The binder covers a patch of its target made of an exposed strand, the loop that follows it and one face of a nearby helix. The target is a DUF306 domain-containing protein from Gammaproteobacteria, and the binder is a 73-residue minibinder. All structures and binding effects described here were predicted by computer, and none was measured in a laboratory.

Target sequence: MHNRSFLNICAILLMLRFNLLPTLAQQDPTLENTSWKLVSIHGFDDSEFIPSNPENYLLRFRLENRLQIEADCNQAGATWGLDGDSFTLRQLVTTRKLCIQPSLFNRYIMNLDQAASLMLEGDRLIIKSASEVDWMEFEPYVLTPSF

Starting binder sequence: MPDFSKMTFKDFYEYLEENFFEPEYDFSNGPPLIEGDPVLLFDRGNIYFIMPDGRGRRLSEEESAALRRWMRQ

Predicted starting complex, target first:
Amino acid sequence: MHNRSFLNICAILLMLRFNLLPTLAQQDPTLENTSWKLVSIHGFDDSEFIPSNPENYLLRFRLENRLQIEADCNQAGATWGLDGDSFTLRQLVTTRKLCIQPSLFNRYIMNLDQAASLMLEGDRLIIKSASEVDWMEFEPYVLTPSF
Amino acid sequence: MPDFSKMTFKDFYEYLEENFFEPEYDFSNGPPLIEGDPVLLFDRGNIYFIMPDGRGRRLSEEESAALRRWMRQ
Repeated sequence: MHNRSFLNICAILLMLRFNLLPTLAQQDPTLENTSWKLVSIHGFDDSEFIPSNPENYLLRFRLENRLQIEADCNQAGATWGLDGDSFTLRQLVTTRKLCIQPSLFNRYIMNLDQAASLMLEGDRLIIKSASEVDWMEFEPYVLTPSF
Repeated sequence: MPDFSKMTFKDFYEYLEENFFEPEYDFSNGPPLIEGDPVLLFDRGNIYFIMPDGRGRRLSEEESAALRRWMRQ
């Protein structure tokens, strides 16, 4: 009785210690201060959705893990986390203006909300959902400063 | 509970604005909100509807499912 009770208490305490360890959101300085423009959104059966106005579908990775998002006629923002390839967005906030159709706004926001991984493949940024059948492809976006 | 399957997306958004009677959350101290319009917030599987003043409520499971169905179309 004493040995079994002691071992059960130790196992519970170890589980509590492990579960109480904070999950650290790792900042990736290679993403910070980069800007990206949507190339395509992919879904089931090799479906592909290409924005007619790609300069309105931007991701801007800012300081302090802030993500600034342009989504067609809407604006959005989130807090990004990246640990290895594991990518998450927290507190994804967006306006809901009715954009001129056709619009990829809904697909874009859904893919961002369901994002689970981020990888750089060449000069492309790839964001995939947990199911991996929905994914987005981005290329670098550079604005010339206006003086 | 309205029959969301008979609503357009515009009808649903108007329903959310008209049924914002008992906000449960105050987002005024959270991330910056986009001025002037109600916003949607997606966090950890929940969806919140937030007025410009930062008062918000969580969408029910039925409301969230309706919104996600429209956004997948």

In the starting model, the binder's second strand lay along target residues Arg90 to Thr95. Its first helix met target Arg96 and Leu98, and its second helix reached target Asn106, Ile109 and Met110. Each mutant was built from and compared with the baseline, meaning the best design up to that point.

## Mutant 1: Phe42Asp

Phe42Asp, in the binder's second strand, ranked far worse and was dropped. The phenylalanine had rested against target Leu92, Ile109 and Asp113, with its backbone hydrogen-bonded to that of Leu92. With aspartate, the binder could not be placed reliably. A likely reason is that a short, charged side chain covers the hydrophobic residues poorly and repels Asp113.

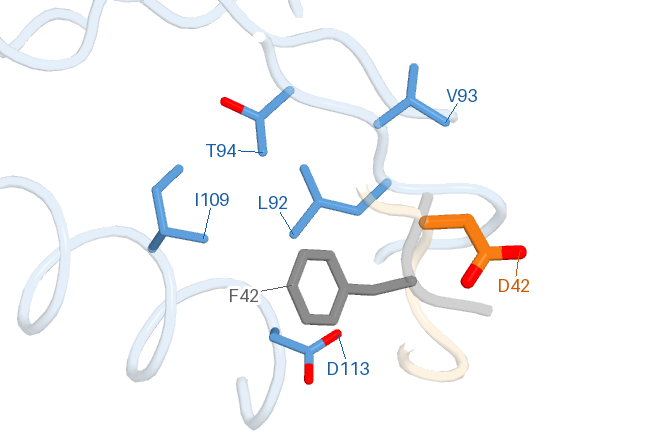
Phe42Asp, with the old side chain in gray, the new one in orange, and target Leu92, Val93, Thr94, Ile109 and Asp113 in blue. Here and below, any dashes link polar atoms that lie close in one sampled model; only those that persist from model to model count as bonds in the text.

## Mutant 2: Pro38Tyr

The loop edit Pro38Tyr left predicted affinity about the same and was not kept. Proline had only grazed target Thr95, whereas tyrosine made a backbone hydrogen bond with target Arg96. Binder Pro31 moved to new partners, while binder Lys10 and Ile34 lost target Leu98 and Gln75, respectively. The gains and losses may have cancelled.

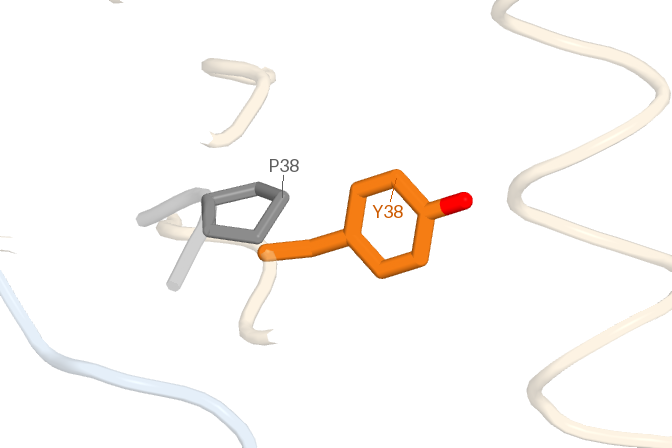
Pro38Tyr, with no target residue near enough to be drawn.

## Mutant 3: Leu41Tyr

Leu41Tyr made the design far less likely to bind, by the model, so leucine stayed. From the second strand it had leaned on target Gln91, and the mutant had no dependable bound arrangement. The larger, stiffer ring may not fit beside the paired strands.

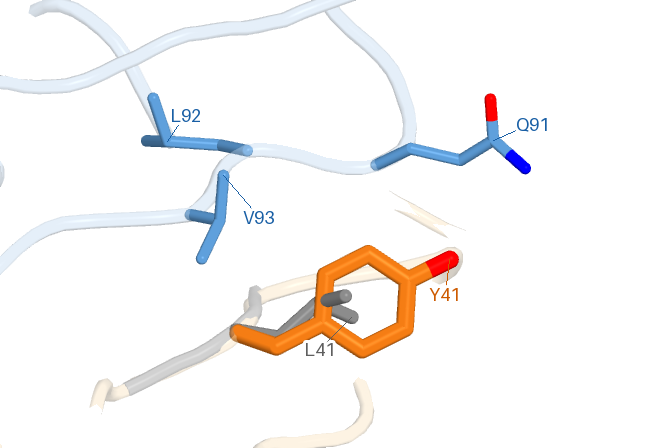
Leu41Tyr beside target Gln91, Leu92 and Val93.

## Mutant 4: Asp43His

Asp43His, further along that strand, was computed to be strongly unfavorable and was discarded. Aspartate had formed a salt bridge with target Arg90 and a hydrogen bond to the backbone of target Gln91. Histidine yielded no trustworthy complex. Being bulkier and lacking a negative charge, it probably could not reproduce those interactions.

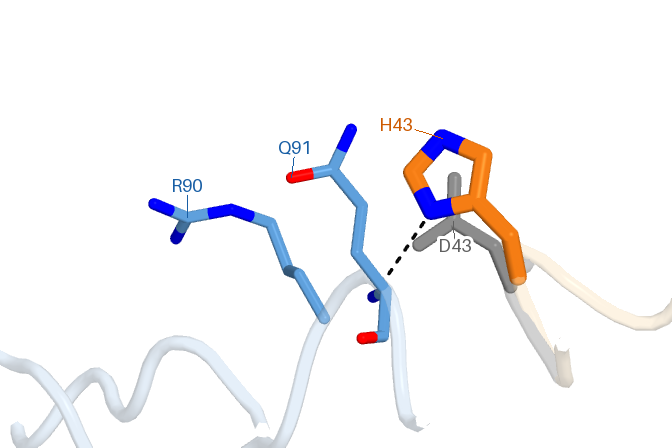
Asp43His with target Arg90 and Gln91.

## Mutant 5: Val39Ser

With Val39Ser the modelled interface improved, and this mutant became the baseline. Valine, in the second strand, had pressed against target Val93, Thr94 and Thr95, which serine only brushed. Binder Pro31 picked up target Ala78, and binder Lys10 lost target Leu98. These contacts do not readily explain the gain, though a smaller, polar side chain may sit more comfortably beside the threonines.

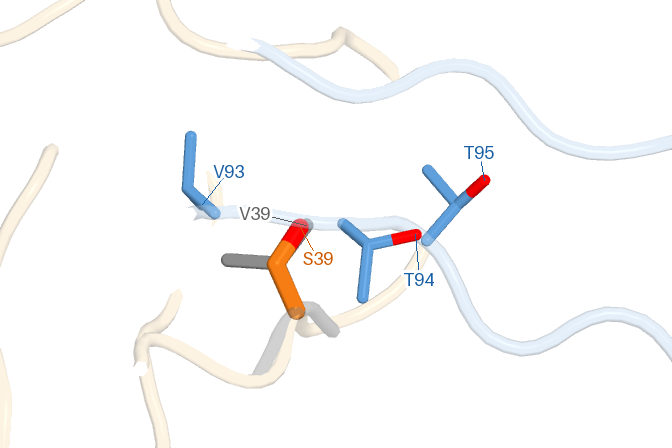
Val39Ser opposite target Val93, Thr94 and Thr95.

## Mutant 6: Asp43Thr

Predicted affinity was far lower with Asp43Thr, and the baseline stood. In that baseline, aspartate touched target Arg90 and Gln91 and hydrogen-bonded to the Gln91 backbone. Threonine left the binder's placement uncertain. Since a small replacement fared badly as well as a large one, the carboxylate's charge or bonding geometry probably mattered.

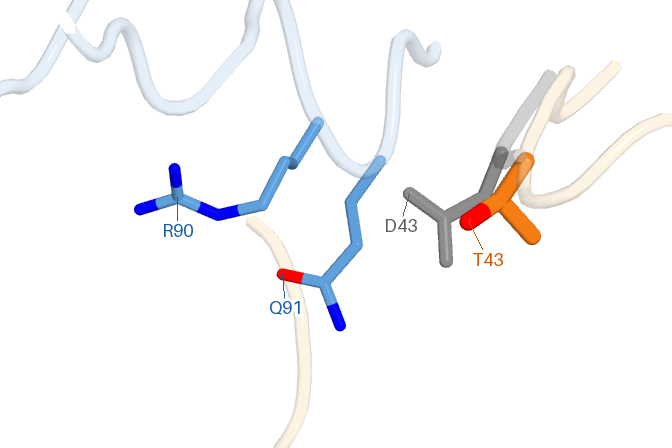
Asp43Thr next to target Arg90 and Gln91.

## Mutant 7: Met71Gln

Met71Gln, in the binder's second helix, ranked far worse and was set aside. Methionine had spanned Asn106, Ile109 and Met110 on the target helix, but glutamine kept only Met110. The two side chains are similar in length, which suggests that the polar amide was a poor match for this largely hydrophobic surface.

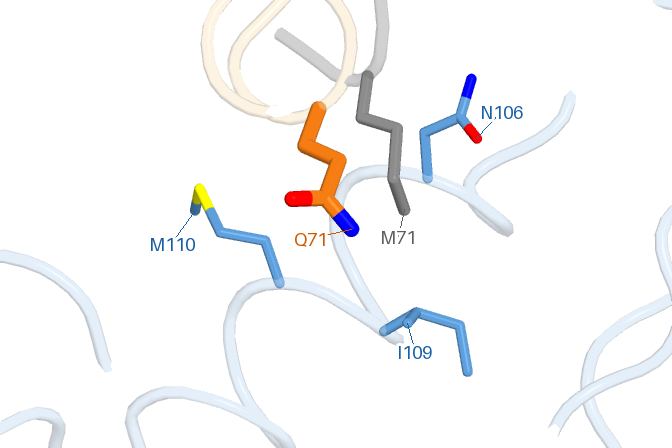
Met71Gln facing target Asn106, Ile109 and Met110.

## Mutant 8: Leu40Phe and Arg44Ser

The modelled interface deteriorated sharply with Leu40Phe and Arg44Ser together, and neither was kept. At strand position 40, phenylalanine preserved leucine's backbone bond to target Thr94 and its contact with target Arg96. In the adjoining loop, serine gave up arginine's contact with target Arg90.

Binder Asp37 gained target Thr95 and Lys97, but binder Phe42 lost Ile109 and binder Asp43 lost Arg90. Disturbing those two sensitive positions may have been costly, although the blame cannot be assigned to either edit.

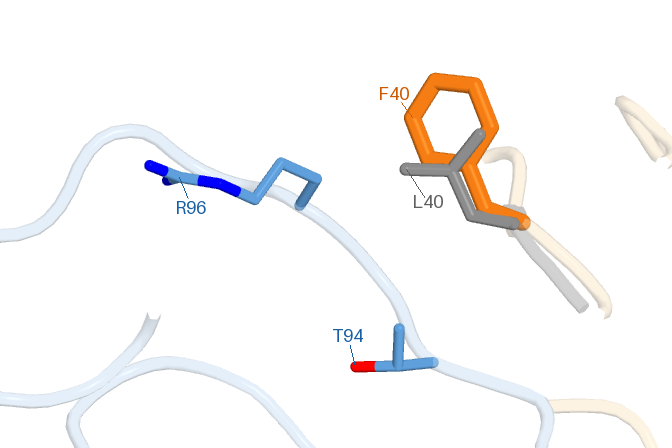
Leu40Phe with target Thr94 and Arg96.

## Mutant 9: Gly30Leu

Gly30Leu raised predicted affinity and was carried forward. The loop glycine had hardly reached target Gln91, while leucine lay against both Gln91 and Val93. Its binder neighbour Pro31 lost target Ala78 and Gln91, but the new nonpolar side chain apparently made up for that.

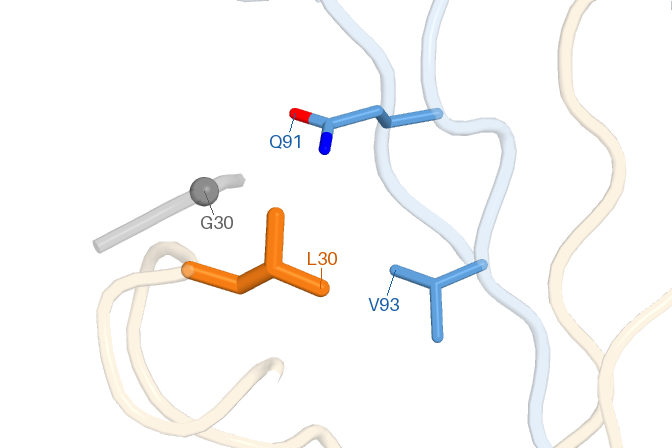
Gly30Leu beside target Gln91 and Val93.

## Mutant 10: Ile34Met

Ile34Met ranked about level with the baseline, which remained in place. Isoleucine had touched target Gln75, Ala76 and Thr95 from the binder's loop, and methionine found no lasting partner. That packing seems to have contributed little, a reminder that a visible contact need not be an important one.

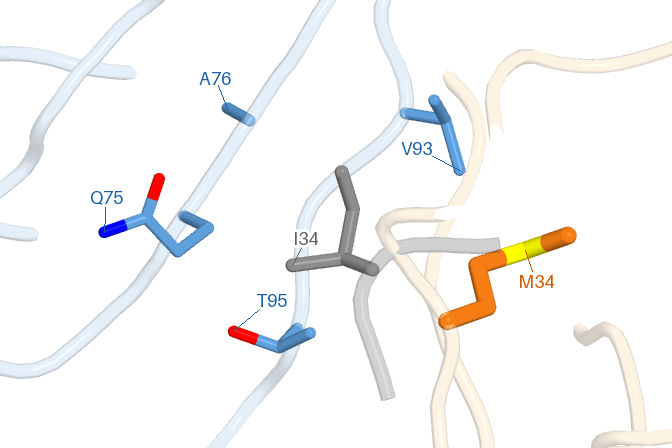
Ile34Met with target Gln75, Ala76, Val93 and Thr95.

## Mutant 11: Pro32Gly

Pro32Gly was computed to be favorable and joined the baseline. Proline had made no consistent contact, and glycine only skimmed target Arg66 and Val93. Elsewhere, binder Lys10 regained target Leu98. Glycine allows backbone angles that proline forbids, so the benefit may have come from letting the loop settle differently.

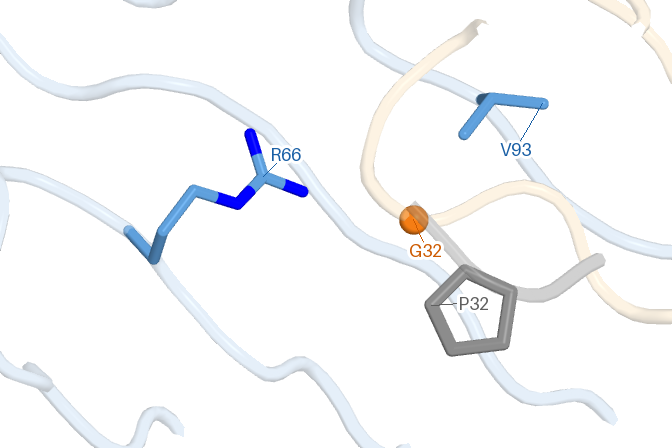
Pro32Gly near target Arg66 and Val93, with the old binder overlaid on the new pose.

## Mutant 12: Phe9Gln and Asp37Glu

Combining Phe9Gln with Asp37Glu made binding more likely, by the model, and both edits were kept. Each position held on to its partner: target Leu98 for residue 9 in the first helix, and target Thr95 for residue 37 in the loop. The backbones of binder Pro38, Ser39 and Ile50, however, gained hydrogen bonds to target Arg96. A closer fit around that arginine could explain the result, but the credit belongs to the pair.

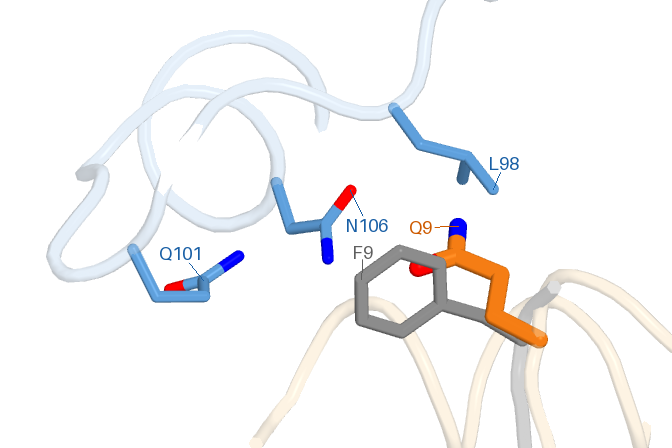
Phe9Gln with target Leu98, Gln101 and Asn106.

## Mutant 13: Leu30Ala

Leu30Ala made little difference to the ranking, so leucine was retained. Alanine still touched target Gln91 but fell short of Val93, which binder Ile50 now contacted. Binder Asp43 regained packing with target Arg90, while binder Pro38 lost target Arg96. Given leucine's earlier advantage over glycine, even a small side chain may be enough here, perhaps by meeting Gln91 or steadying the loop.

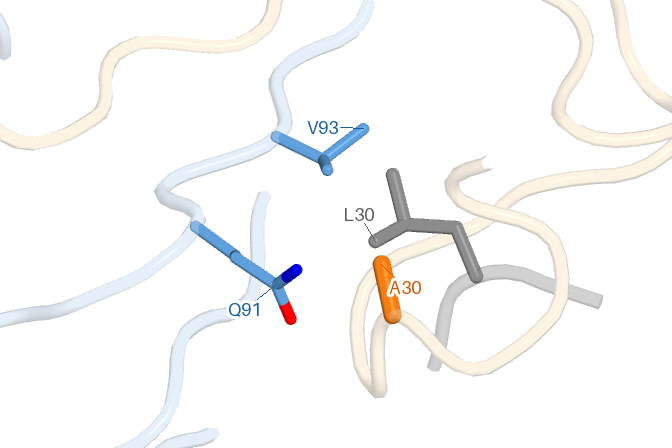
Leu30Ala alongside target Gln91 and Val93.

## Mutant 14: Gly32Pro and Met51Asp

Gly32Pro with Met51Asp lowered predicted affinity, and the pair was dropped. The loop glycine had lightly touched target Arg66 and Val93, as the third-strand methionine had target Arg96, and neither replacement held a contact. Binder Leu33 gained packing, but binder Pro31 and Pro38 lost their hydrogen bonds to Arg66 and Arg96, respectively. Restoring proline reversed a favorable edit and plausibly contributed, though the aspartate was never tested alone.

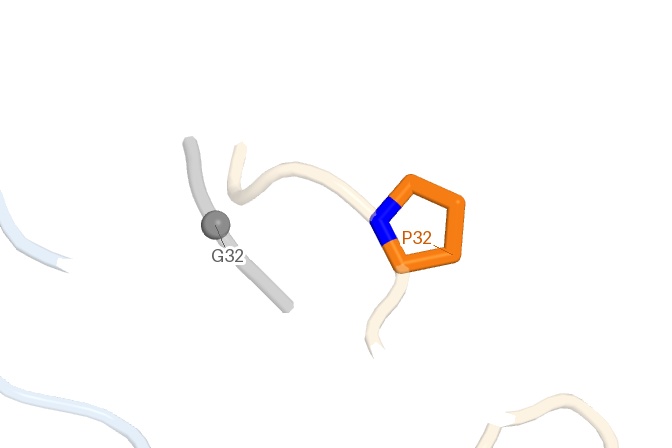
Gly32Pro, with the old binder overlaid on the new pose and no target residue close enough to show.

## Mutant 15: Phe49Tyr and Trp70Leu

The mutant carrying Phe49Tyr and Trp70Leu ranked better and became the baseline. In the third strand, phenylalanine had rested on target Arg96, and tyrosine hydrogen-bonded to it instead. Position 70, in the second helix, had only a glancing contact with target Asn106 before and after.

Binder Glu37 also gained a salt bridge to target Lys97 and binder Phe42 reached target Met110, while the backbone bonds from binder Pro38 and Ser39 to Arg96 disappeared. The tyrosine hydroxyl is an appealing explanation, but its effect cannot be separated from the leucine's.

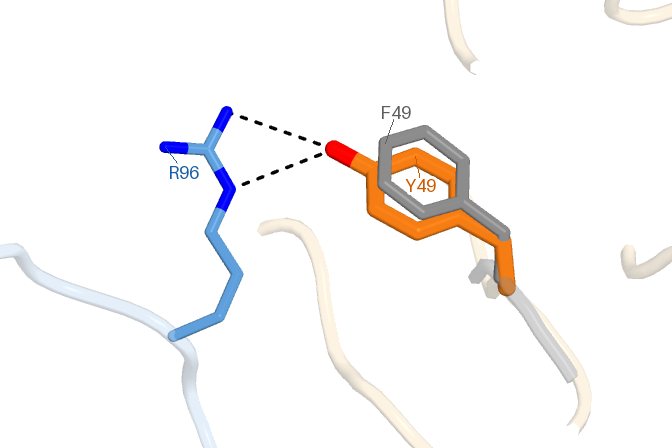
Phe49Tyr next to target Arg96.

## Mutant 16: Gln9Leu and Tyr13Phe

Gln9Leu and Tyr13Phe, both in the first helix, were computed to be roughly neutral together and were not adopted. Leucine kept glutamine's contact with target Leu98 but lost its hydrogen bond to target Asn106. Phenylalanine lay against target Arg96 and Leu98 just as tyrosine had. With the packing preserved, the polar groups appeared dispensable.

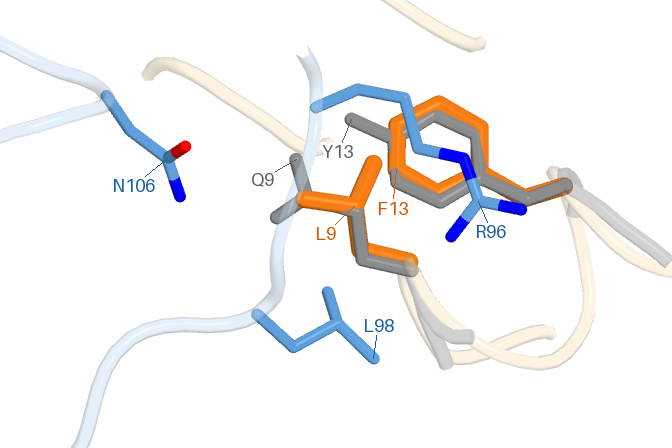
Gln9Leu and Tyr13Phe with target Arg96, Leu98 and Asn106.

## Mutant 17: Glu17Val

Predicted affinity hardly moved with Glu17Val, and glutamate stayed. It had formed a salt bridge from the first helix to target Arg96, which valine scarcely reached. Salt bridges often yield little net energy because both charges must shed water, and Arg96 had other binder partners that may have cushioned the loss.

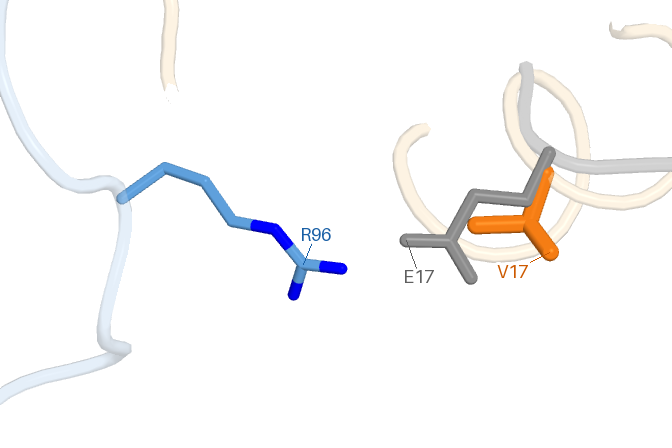
Glu17Val near target Arg96.

## Mutant 18: Arg44Asn and Ser64Thr

Arg44Asn with Ser64Thr ranked about the same, leaving the baseline unchanged. The loop arginine had lain against target Arg90, bringing two positive charges together, and asparagine replaced this with a hydrogen bond. Position 64, in the second helix, had no stable contact either way. The contacts do not explain why the seemingly friendlier pairing brought no gain.

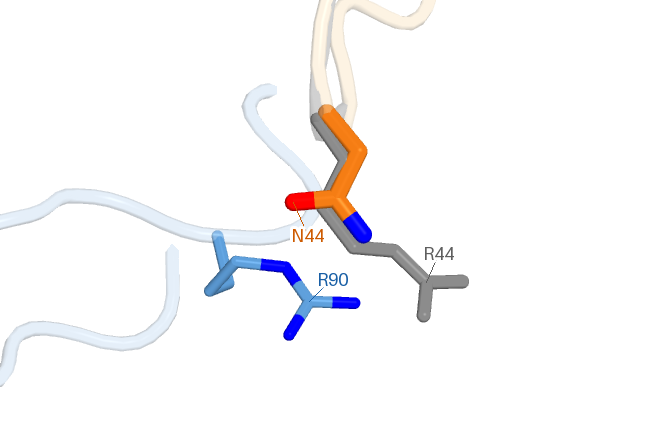
Arg44Asn beside target Arg90.

## Mutant 19: Glu37Tyr

The modelled interface neither improved nor deteriorated appreciably with Glu37Tyr, which was not kept. Tyrosine maintained the loop's contact with target Thr95 and exchanged the salt bridge to target Lys97 for packing against it. An aromatic ring along the lysine's carbon chain may be a fair substitute for the charge pair.

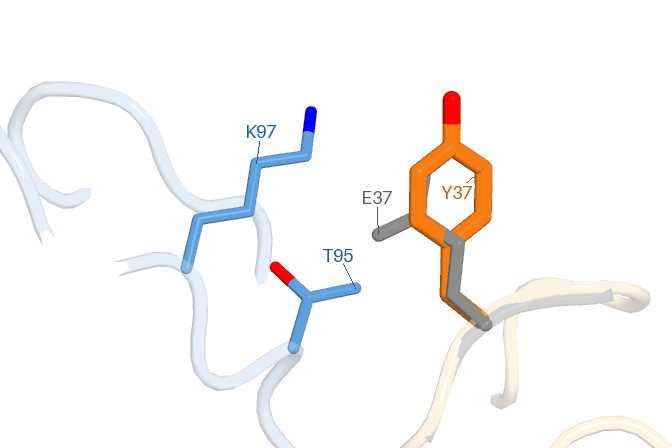
Glu37Tyr with target Thr95 and Lys97.

## The final design

The best design overall was mutant 15, which ranked far better than the start. It carried Phe9Gln, Gly30Leu, Pro32Gly, Asp37Glu, Val39Ser, Phe49Tyr and Trp70Leu, and its interface was predicted with confidence.

Final binder sequence: MPDFSKMTQKDFYEYLEENFFEPEYDFSNLPGLIEGEPSLLFDRGNIYYIMPDGRGRRLSEEESAALRRLMRQ

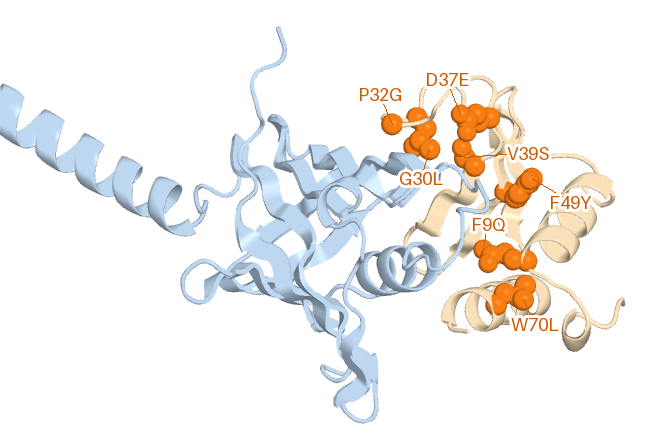
The final complex, with the target in pale blue, the binder in pale orange and the side chains that differ from the start as orange spheres.

## What this target wants from a binder

The predictions favored a binder strand paired with the backbone of target Leu92 and Thr94, through binder positions 42 and 40. Phe42 and Met71 supplied hydrophobic cover around target Ile109 and Met110, Leu41 fitted beside target Gln91 and Val93, and Asp43 offered a carboxylate to target Arg90 and the Gln91 backbone.

Around that core, the model preferred a small serine at binder position 39, leucine or alanine at 30 and a flexible glycine at 32. Tyr49, hydrogen-bonded to target Arg96, was favored together with Leu70, as was Gln9 together with Glu37. The replacements tried at 13, 17, 34 and 38 were tolerated, and the salt bridges to target Arg96 and Lys97 each appeared optional.

The predictions argued against aspartate at binder position 42, glutamine at 71, a bulky tyrosine at 41 and giving up the aspartate at 43. They also disfavored Leu40Phe combined with Arg44Ser, and Gly32Pro combined with Met51Asp.